# Nanobody substitutions against a DUF440 family protein

The target is a DUF440 family protein: MSVNIDLAFTVTDVADEAQALDIVRALEELLREENILPQVSLGVARDDDGAYFVSGESDFPLGISRFYLWRPHFEGLFAMTVEEVAADAKPKIDWGYPDEEY

The starting nanobody, numbered sequentially like the target: EVQLVESGGGLVKPGGSLRLSCAASGFTSRIKTMAWFRQAPGKEREFVSAIFSRSKEIYADSVKGRFTISRDNAKNSLYLQMNSLRAEDTAVYYCAAASTPWGSLAQEDFGVWGQGTLVTVSS

Predicted starting complex, target first:
Amino acid sequence: MSVNIDLAFTVTDVADEAQALDIVRALEELLREENILPQVSLGVARDDDGAYFVSGESDFPLGISRFYLWRPHFEGLFAMTVEEVAADAKPKIDWGYPDEEY
Amino acid sequence: EVQLVESGGGLVKPGGSLRLSCAASGFTSRIKTMAWFRQAPGKEREFVSAIFSRSKEIYADSVKGRFTISRDNAKNSLYLQMNSLRAEDTAVYYCAAASTPWGSLAQEDFGVWGQGTLVTVSS
């Protein structure tokens, strides 16, 4: 049974643009392996002070079978993927549940 | 097409508060980044605050701690709570939107703009 979900994420405390691009590449591979890459937009963004971060969001709600079993698996892979490329970077995922909004 | 309409501007005394609203309509599913800019008479339009992706809030140094940006996706609305207002906050405030969850805070990265709402801070 699928659940409609919104995926949004950032990776902050990134050292420079090259590291941000490396994180984007690694996250694209994770999203591909999880069969959701075509449905997610991500790229390099800049803070007001010029600091680089990675930002991404699903283009439309994702339909994920067994989402509550999949979620901790994906969150663990996301964190590990970022840590392997940028040990000091801080990943954050924000889930939205459009079917449950008032 | 996306349309943005600001409201909530007005005259307020220094130290006071206002809450600005920006209602989005049209193809709102394409909106990924939203921001507030402002322009005082005779000055260039300047960045005030943005929200990337749904959660990453960014503020210009001049407004940190006084202004709070928020977004209500169910209502397709962006808000700016402005507290501890100062005379230098007087400006026309513009809502802006971009179709990507990344990019810079440069005004040319925002493809859709509202008409603006005037905020006047005066004793």
């Amino acid at each position: 049974m699928s659940v409609n979900i919104d995926l949004a994420f950032t990776v902050t405390d990134v050292a420079d643009e090259a590291q941000a691009l490396d994180i984007v590449r690694a996250l694209e591979e994770l999203l591909r392996e999880e069969n959701i890459l075509p449905q997610v937009s991500l790229g390099v963004a800049r803070d007001d002070d010029g600091a680089y971060f990675v930002s991404g969001e699903s283009d439309f709600p994702l339909g994920i079978s067994r989402f509550y079993l999949w979620r901790p698996h994906f969150e663990g892979l996301f964190a590990m993927t970022v840590e392997e490329v940028a040990a000091d970077a801080k990943p954050k995922i924000d889930w939205g549940y459009p079917d449950e909004e008032y | 097409e996306v349309q943005l309409v600001e409201s909530g501007g007005g005259l307020v005394k220094p130290g006071g508060s206002l809450r600005l609203s920006c209602a989005a309509s049209g193809f709102t599913s394409r909106i990924k980044t939203m921001a507030w800019f402002r322009q005082a008479p005779g000055k260039e339009r300047e960045f005030v605050s943005a929200i990337f992706s749904r959660s990453k809030e960014i503020y210009a140094d001049s407004v940190k701690g006084r202004f709070t940006i928020s977004r209500d996706n169910a209502k397709n609305s962006l808000y700016l709570q402005m507290n501890s207002l100062r005379a230098e906050d007087t400006a026309v405030y513009y809502c802006a939107a971009a179709s990507t969850p990344w990019g810079s805070l440069a005004q040319e990265d925002f493809g859709v703009w509202g008409q603006g709402t005037l905020v006047t801070v005066s004793s």

All structures and binding effects here are model predictions, so experiments might show something different.

## Alanine in place of Gly103

Does alanine in place of the binder's Gly103 strengthen predicted binding over the starting design, our reference? No, it weakens greatly.

In CDR3, the glycine makes backbone-to-backbone hydrogen bonds with target Val44 and Arg46. The mutant has no reliable modelled pose, but such a close approach to a strand plausibly leaves no room for a methyl group. Glycine stays.

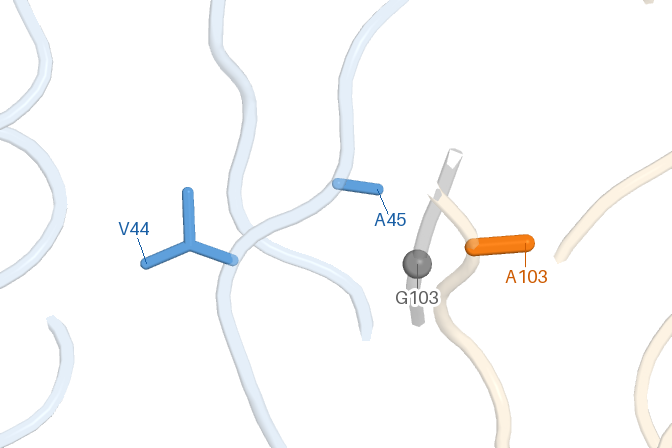
Alanine (orange) in place of Gly103 (gray), with target Val44 and Ala45 (blue). Only one of the repeated predictions is pictured each time, with dashes for its possible hydrogen bonds; a bond that most other predictions lack is treated as absent in the text.

## Aspartate in place of Phe52

What affinity change is expected from aspartate in place of Phe52, in the binder's CDR2? A large decrease.

Phenylalanine rests against target Ala45 and Phe53. The mutant cannot be placed with confidence, though a short, charged side chain seems ill suited to this nonpolar patch. The reference is unchanged.

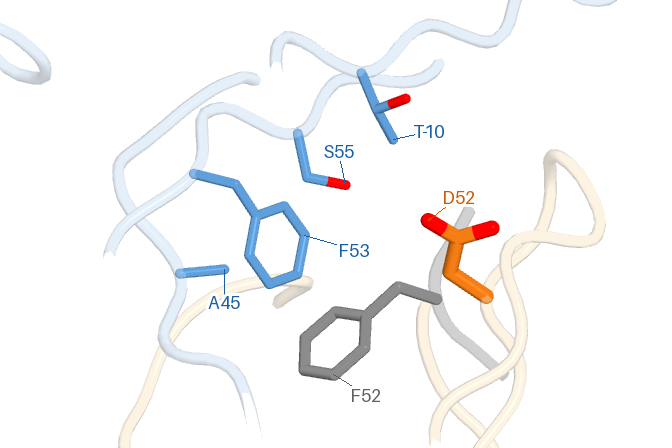
Aspartate in place of Phe52, laid onto the earlier design's pose, with target Ala45 and Phe53.

## Tyrosine in place of Ser29

What is the verdict on tyrosine in place of Ser29, in the binder's CDR1? It is predicted to be beneficial.

Serine only grazes target Asp59, whereas tyrosine reaches target Phe60 and Pro61. Its ring probably covers loop surface that serine leaves exposed. This mutant becomes the reference.

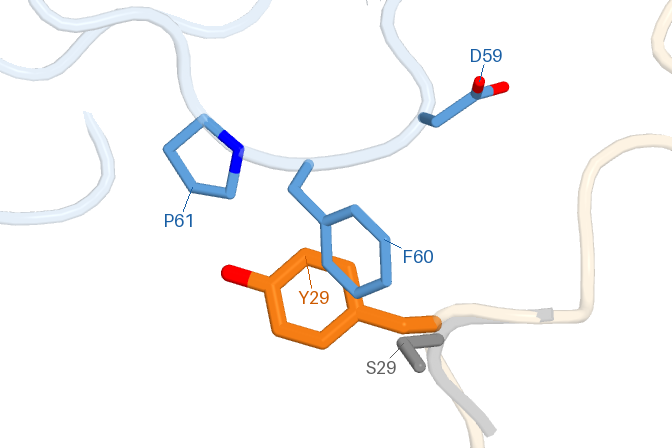
Tyrosine in place of Ser29, with target Asp59, Phe60 and Pro61.

## Glycine in place of Ser55

Does glycine in place of the binder's Ser55 bring stronger binding? No, predicted binding falls sharply.

This CDR2 serine touches target Asp94 and hydrogen bonds to it. Glycine removes the hydroxyl and may loosen the loop, although the mutant's pose is too uncertain to confirm a cause. The substitution is dropped.

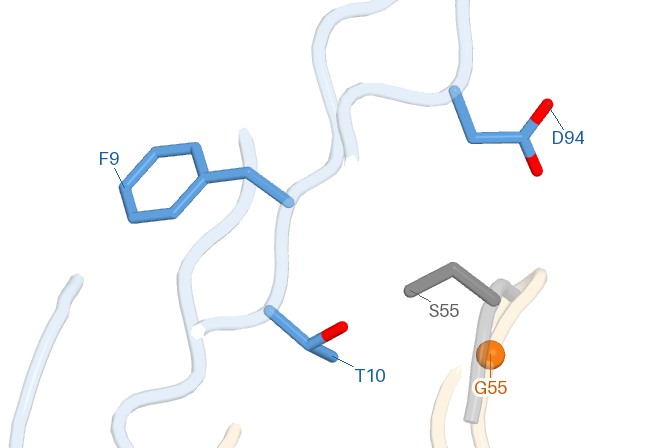
Glycine in place of binder Ser55, with target Phe9, Thr10 and Asp94.

## Lysine in place of Ser53

How is affinity expected to change with lysine in place of the binder's Ser53? It drops steeply.

The serine, also in CDR2, hydrogen bonds to the backbone of target Gly56. No dependable pose emerges for lysine, which may be too long for a site so near the target's main chain. Serine remains.

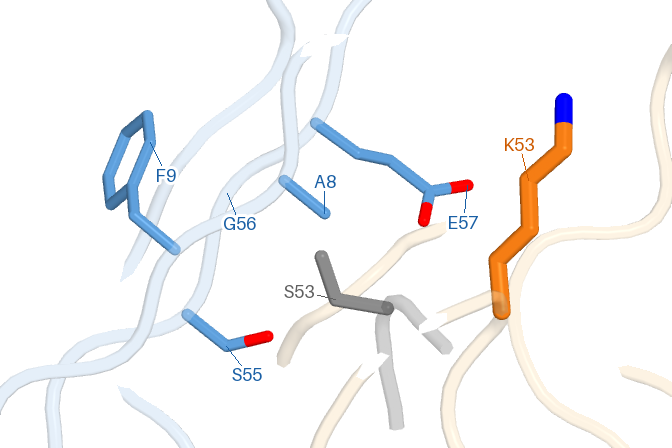
Lysine in place of Ser53, with target Ser55, Gly56 and Glu57.

## Valine in place of Leu105

How does valine in place of the binder's Leu105 fare? The predicted effect is beneficial.

Leucine in CDR3 lies against target Asp47 and Asp48, while valine touches only Asp48. The binder's framework Asp61 also ceases to sit near that aspartate, so reduced repulsion between like charges may contribute. Valine joins Tyr29 in the reference.

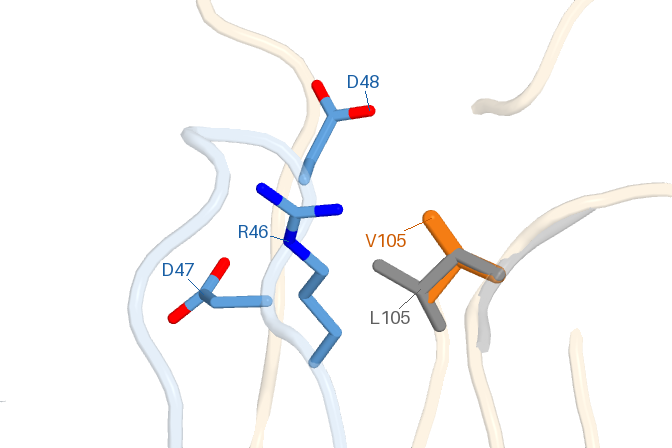
Valine in place of Leu105, with target Arg46, Asp47 and Asp48.

## Asparagine in place of Pro101

Does asparagine in place of the binder's Pro101 tighten binding? No, modelled binding is far weaker.

This CDR3 proline nestles against target Ser41, Gly56 and Glu57, and its backbone hydrogen bonds to target Ser55. Asparagine keeps most of this but trades the Ser41 packing for a hydrogen bond to that residue's backbone. Binder Lys32 gains a salt bridge to target Asp59, while binder Ser53 loses a bond to the backbone of target Phe9. Proline's shape and rigidity probably matter, and it stays.

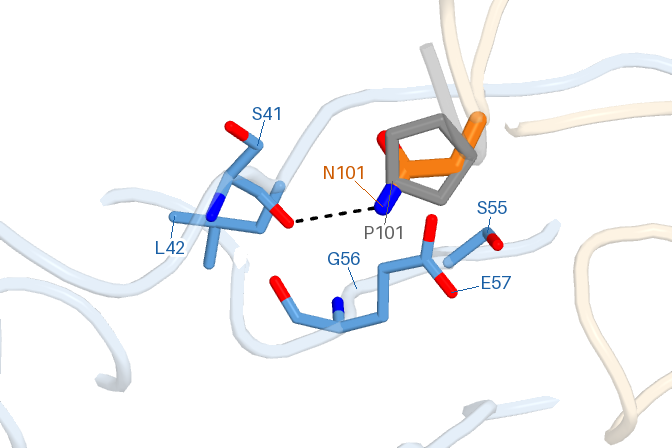
Asparagine in place of Pro101, with target Ser41, Ser55, Gly56 and Glu57.

## Isoleucine in place of Ser55

What is the expected affinity change for isoleucine in place of the binder's Ser55? An increase.

Serine's hydrogen bond to target Asp94 gives way to packing across target Ala8, Phe9, Thr10, Lys92 and Asp94. Burying this strand surface likely outweighs the lost bond.

Neighbours adjust too. Binder Arg54 moves its salt bridge from target Asp6 to Asp94 and bonds to that residue's backbone. Binder Ser53 swaps its bond to the target's Phe9 backbone for one to target Ser55, and binder Lys32 loses its salt bridge to target Glu57. This mutant is the new reference.

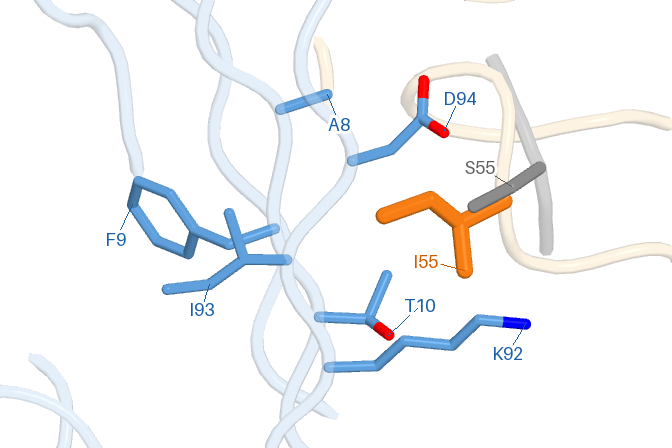
Isoleucine in place of binder Ser55, with target Ala8, Phe9, Thr10, Lys92 and Asp94.

## Threonine in place of Lys32

What is the verdict on threonine in place of the binder's Lys32? It is computed to be detrimental.

From CDR1, lysine lies along target Glu57 and Asp59 and hydrogen bonds to the backbone of target Ser58 and Asp59. Threonine keeps only the Glu57 contact, presumably for lack of reach. A new salt bridge between binder Arg30 and target Asp6 does not appear to compensate. Lysine is kept.

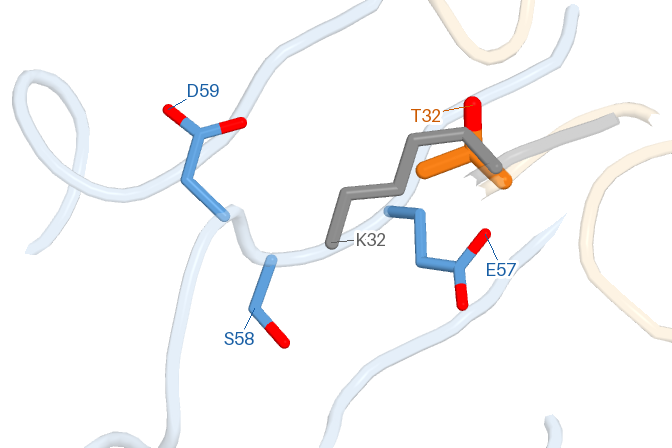
Threonine in place of Lys32, with target Glu57, Ser58 and Asp59.

## Histidine in place of Ile58

Does histidine in place of the binder's Ile58 improve on the reference? No, predicted binding weakens greatly.

This CDR2 isoleucine contacts target Asp47, Asp48 and Phe53. Histidine loses Asp48, binder Lys56 loses its salt bridge to target Asp47, and binder Asp61 approaches the like-charged target Asp49. The polar ring may unsettle this region, outweighing new bonds from binder Lys32 and Ser53 to target Glu57. Isoleucine stays.

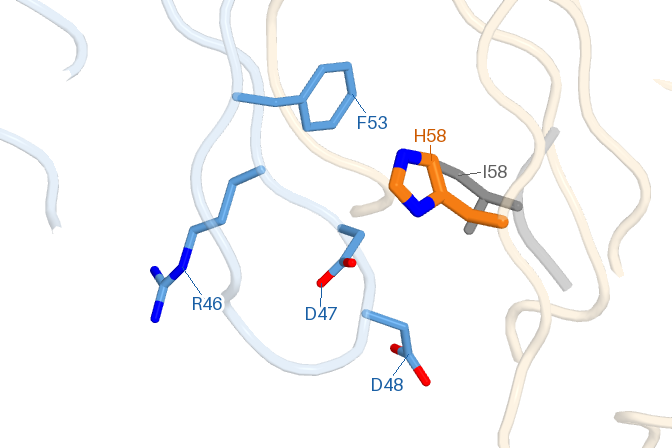
Histidine in place of Ile58, with target Asp47, Asp48 and Phe53.

## Phenylalanine in place of Tyr29

What should happen to predicted affinity with phenylalanine in place of the binder's Tyr29? It decreases.

Both rings meet target Phe60, although binder Lys32 no longer rests against target Asp59 in the mutant. The contacts do not directly explain why the hydroxyl helps. Tyrosine is retained.

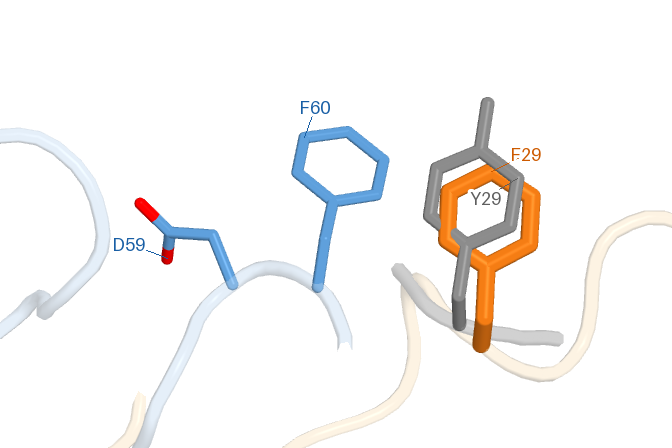
Phenylalanine in place of Tyr29, with target Asp59 and Phe60.

## Threonine in place of Ser53

How does threonine in place of the binder's Ser53 fare? The prediction is about neutral.

Serine's hydrogen bonds to target Ser55 and the Gly56 backbone are replaced by packing against target Ala8 and Glu57. Binder Arg54 now touches target Ala8, and binder Lys32 trades packing on target Asp59 for a salt bridge to Glu57. Gains and losses seem to cancel, and the reference keeps serine.

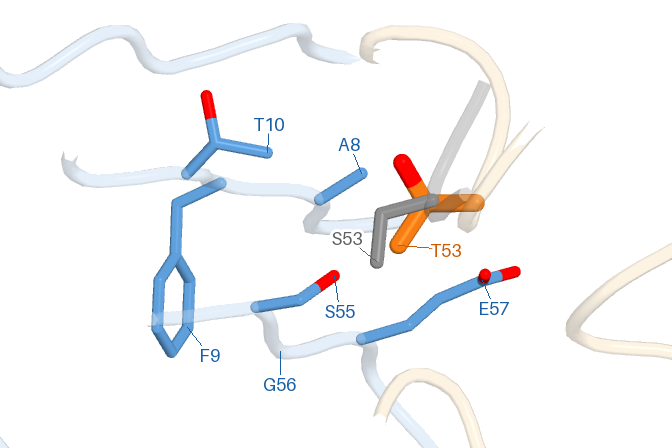
Threonine in place of Ser53, with target Ala8, Ser55, Gly56 and Glu57.

## Lysine in place of Ile55

Does lysine in place of the binder's Ile55 bring stronger binding? No, computed binding is much weaker.

Of isoleucine's broad footprint, only the contact with target Asp94 survives. Binder Arg54 leaves Asp94 for a salt bridge with target Asp6 and packing against Glu57, and binder Lys56 loses its bridge to target Asp47. Despite the nearby acid, the site appears to prefer nonpolar bulk to positive charge. Isoleucine remains.

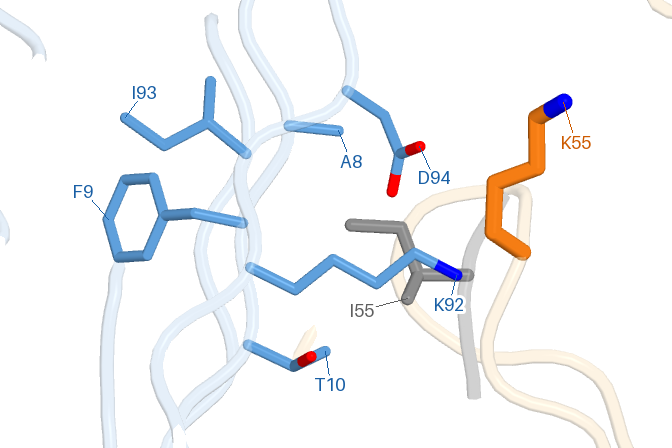
Lysine in place of Ile55, with target Ala8, Phe9, Thr10, Lys92 and Asp94.

## Valine in place of Ile58

What affinity change is expected from valine in place of the binder's Ile58? None to speak of.

Valine still touches target Asp47 and Asp48 but falls short of target Phe53. Since histidine keeps Phe53 and fares poorly, the fit against the aspartates may matter more. The reference is unchanged.

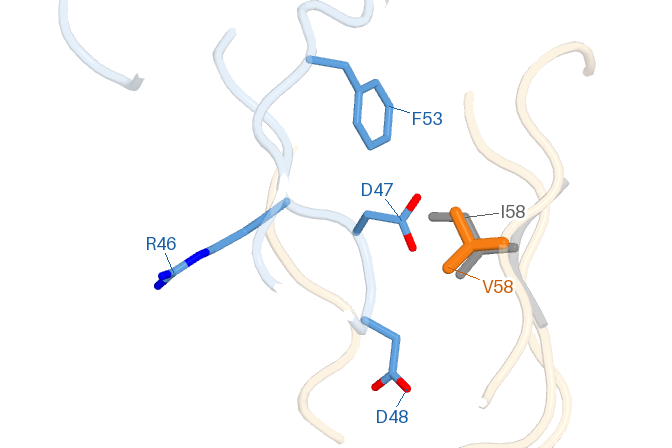
Valine in place of Ile58, with target Asp47, Asp48 and Phe53.

## Histidine in place of Phe52

What is the verdict on histidine in place of the binder's Phe52? It is predicted to be strongly detrimental.

Histidine holds on to target Phe53 but loses target Ala45. Binder Lys32 parts from target Asp59, binder Pro101 parts from target Glu57, and binder Asp61 nears the like-charged target Asp48. A smaller, more polar ring probably seats the binder less well. Phenylalanine stays.

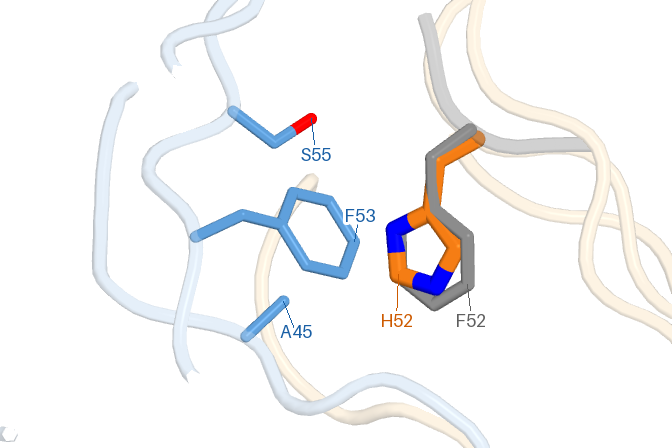
Histidine in place of Phe52, with target Ala45, Phe53 and Ser55.

## Tyrosine in place of Phe52

Does tyrosine in place of the binder's Phe52 strengthen binding? No, modelled binding weakens.

Both rings lie against target Ala45 and Phe53, so the contacts leave the difference unexplained. The hydroxyl may be costly to bury, which would fit the larger penalties for histidine and aspartate. The substitution is not kept.

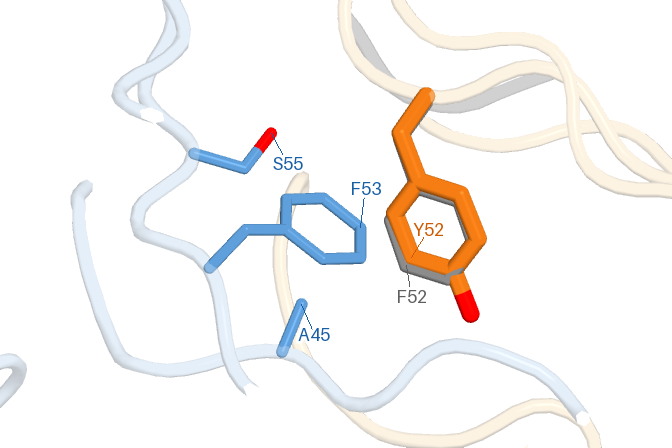
Tyrosine in place of Phe52, with target Ala45, Phe53 and Ser55.

## What this target wants from a binder

The best design has tyrosine in place of Ser29, isoleucine in place of Ser55 and valine in place of Leu105. It is predicted to bind far better than the start, with a confidently modelled interface.

Its sequence: EVQLVESGGGLVKPGGSLRLSCAASGFTYRIKTMAWFRQAPGKEREFVSAIFSRIKEIYADSVKGRFTISRDNAKNSLYLQMNSLRAEDTAVYYCAAASTPWGSVAQEDFGVWGQGTLVTVSS

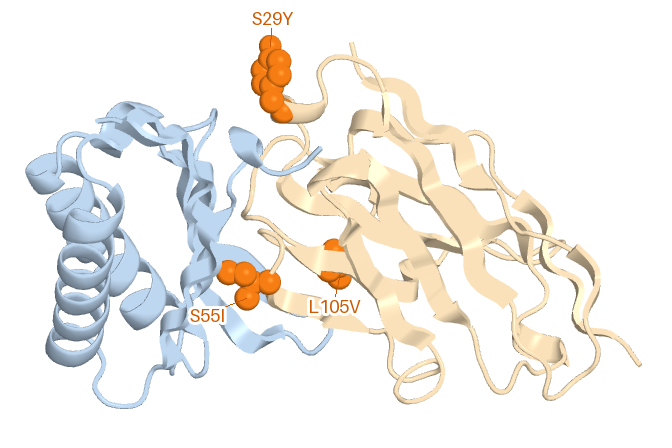
The final complex, with the target pale blue, the binder pale orange and side chains that differ from the start as orange spheres.

The predictions favor nonpolar CDR2 side chains against the target's strands: phenylalanine at binder position 52, isoleucine at 55, and isoleucine or valine at 58. Position 53 suits a small residue, serine or threonine. Binder Arg54 and Lys56 supply salt bridges, though neither is varied here.

In CDR1, they favor tyrosine at 29 against target Phe60, and lysine at 32 to reach the target's backbone. In CDR3, they favor proline at 101, glycine at 103 for backbone pairing, and valine over leucine at 105. Binder Trp102, also unvaried, covers target Leu42 and Gly43.

The predictions argue against polar or charged groups at binder position 52, lysine at 53 or 55, glycine at 55 and histidine at 58. They also discourage removing the hydroxyl of Tyr29, shortening Lys32, or giving up Pro101 or Gly103.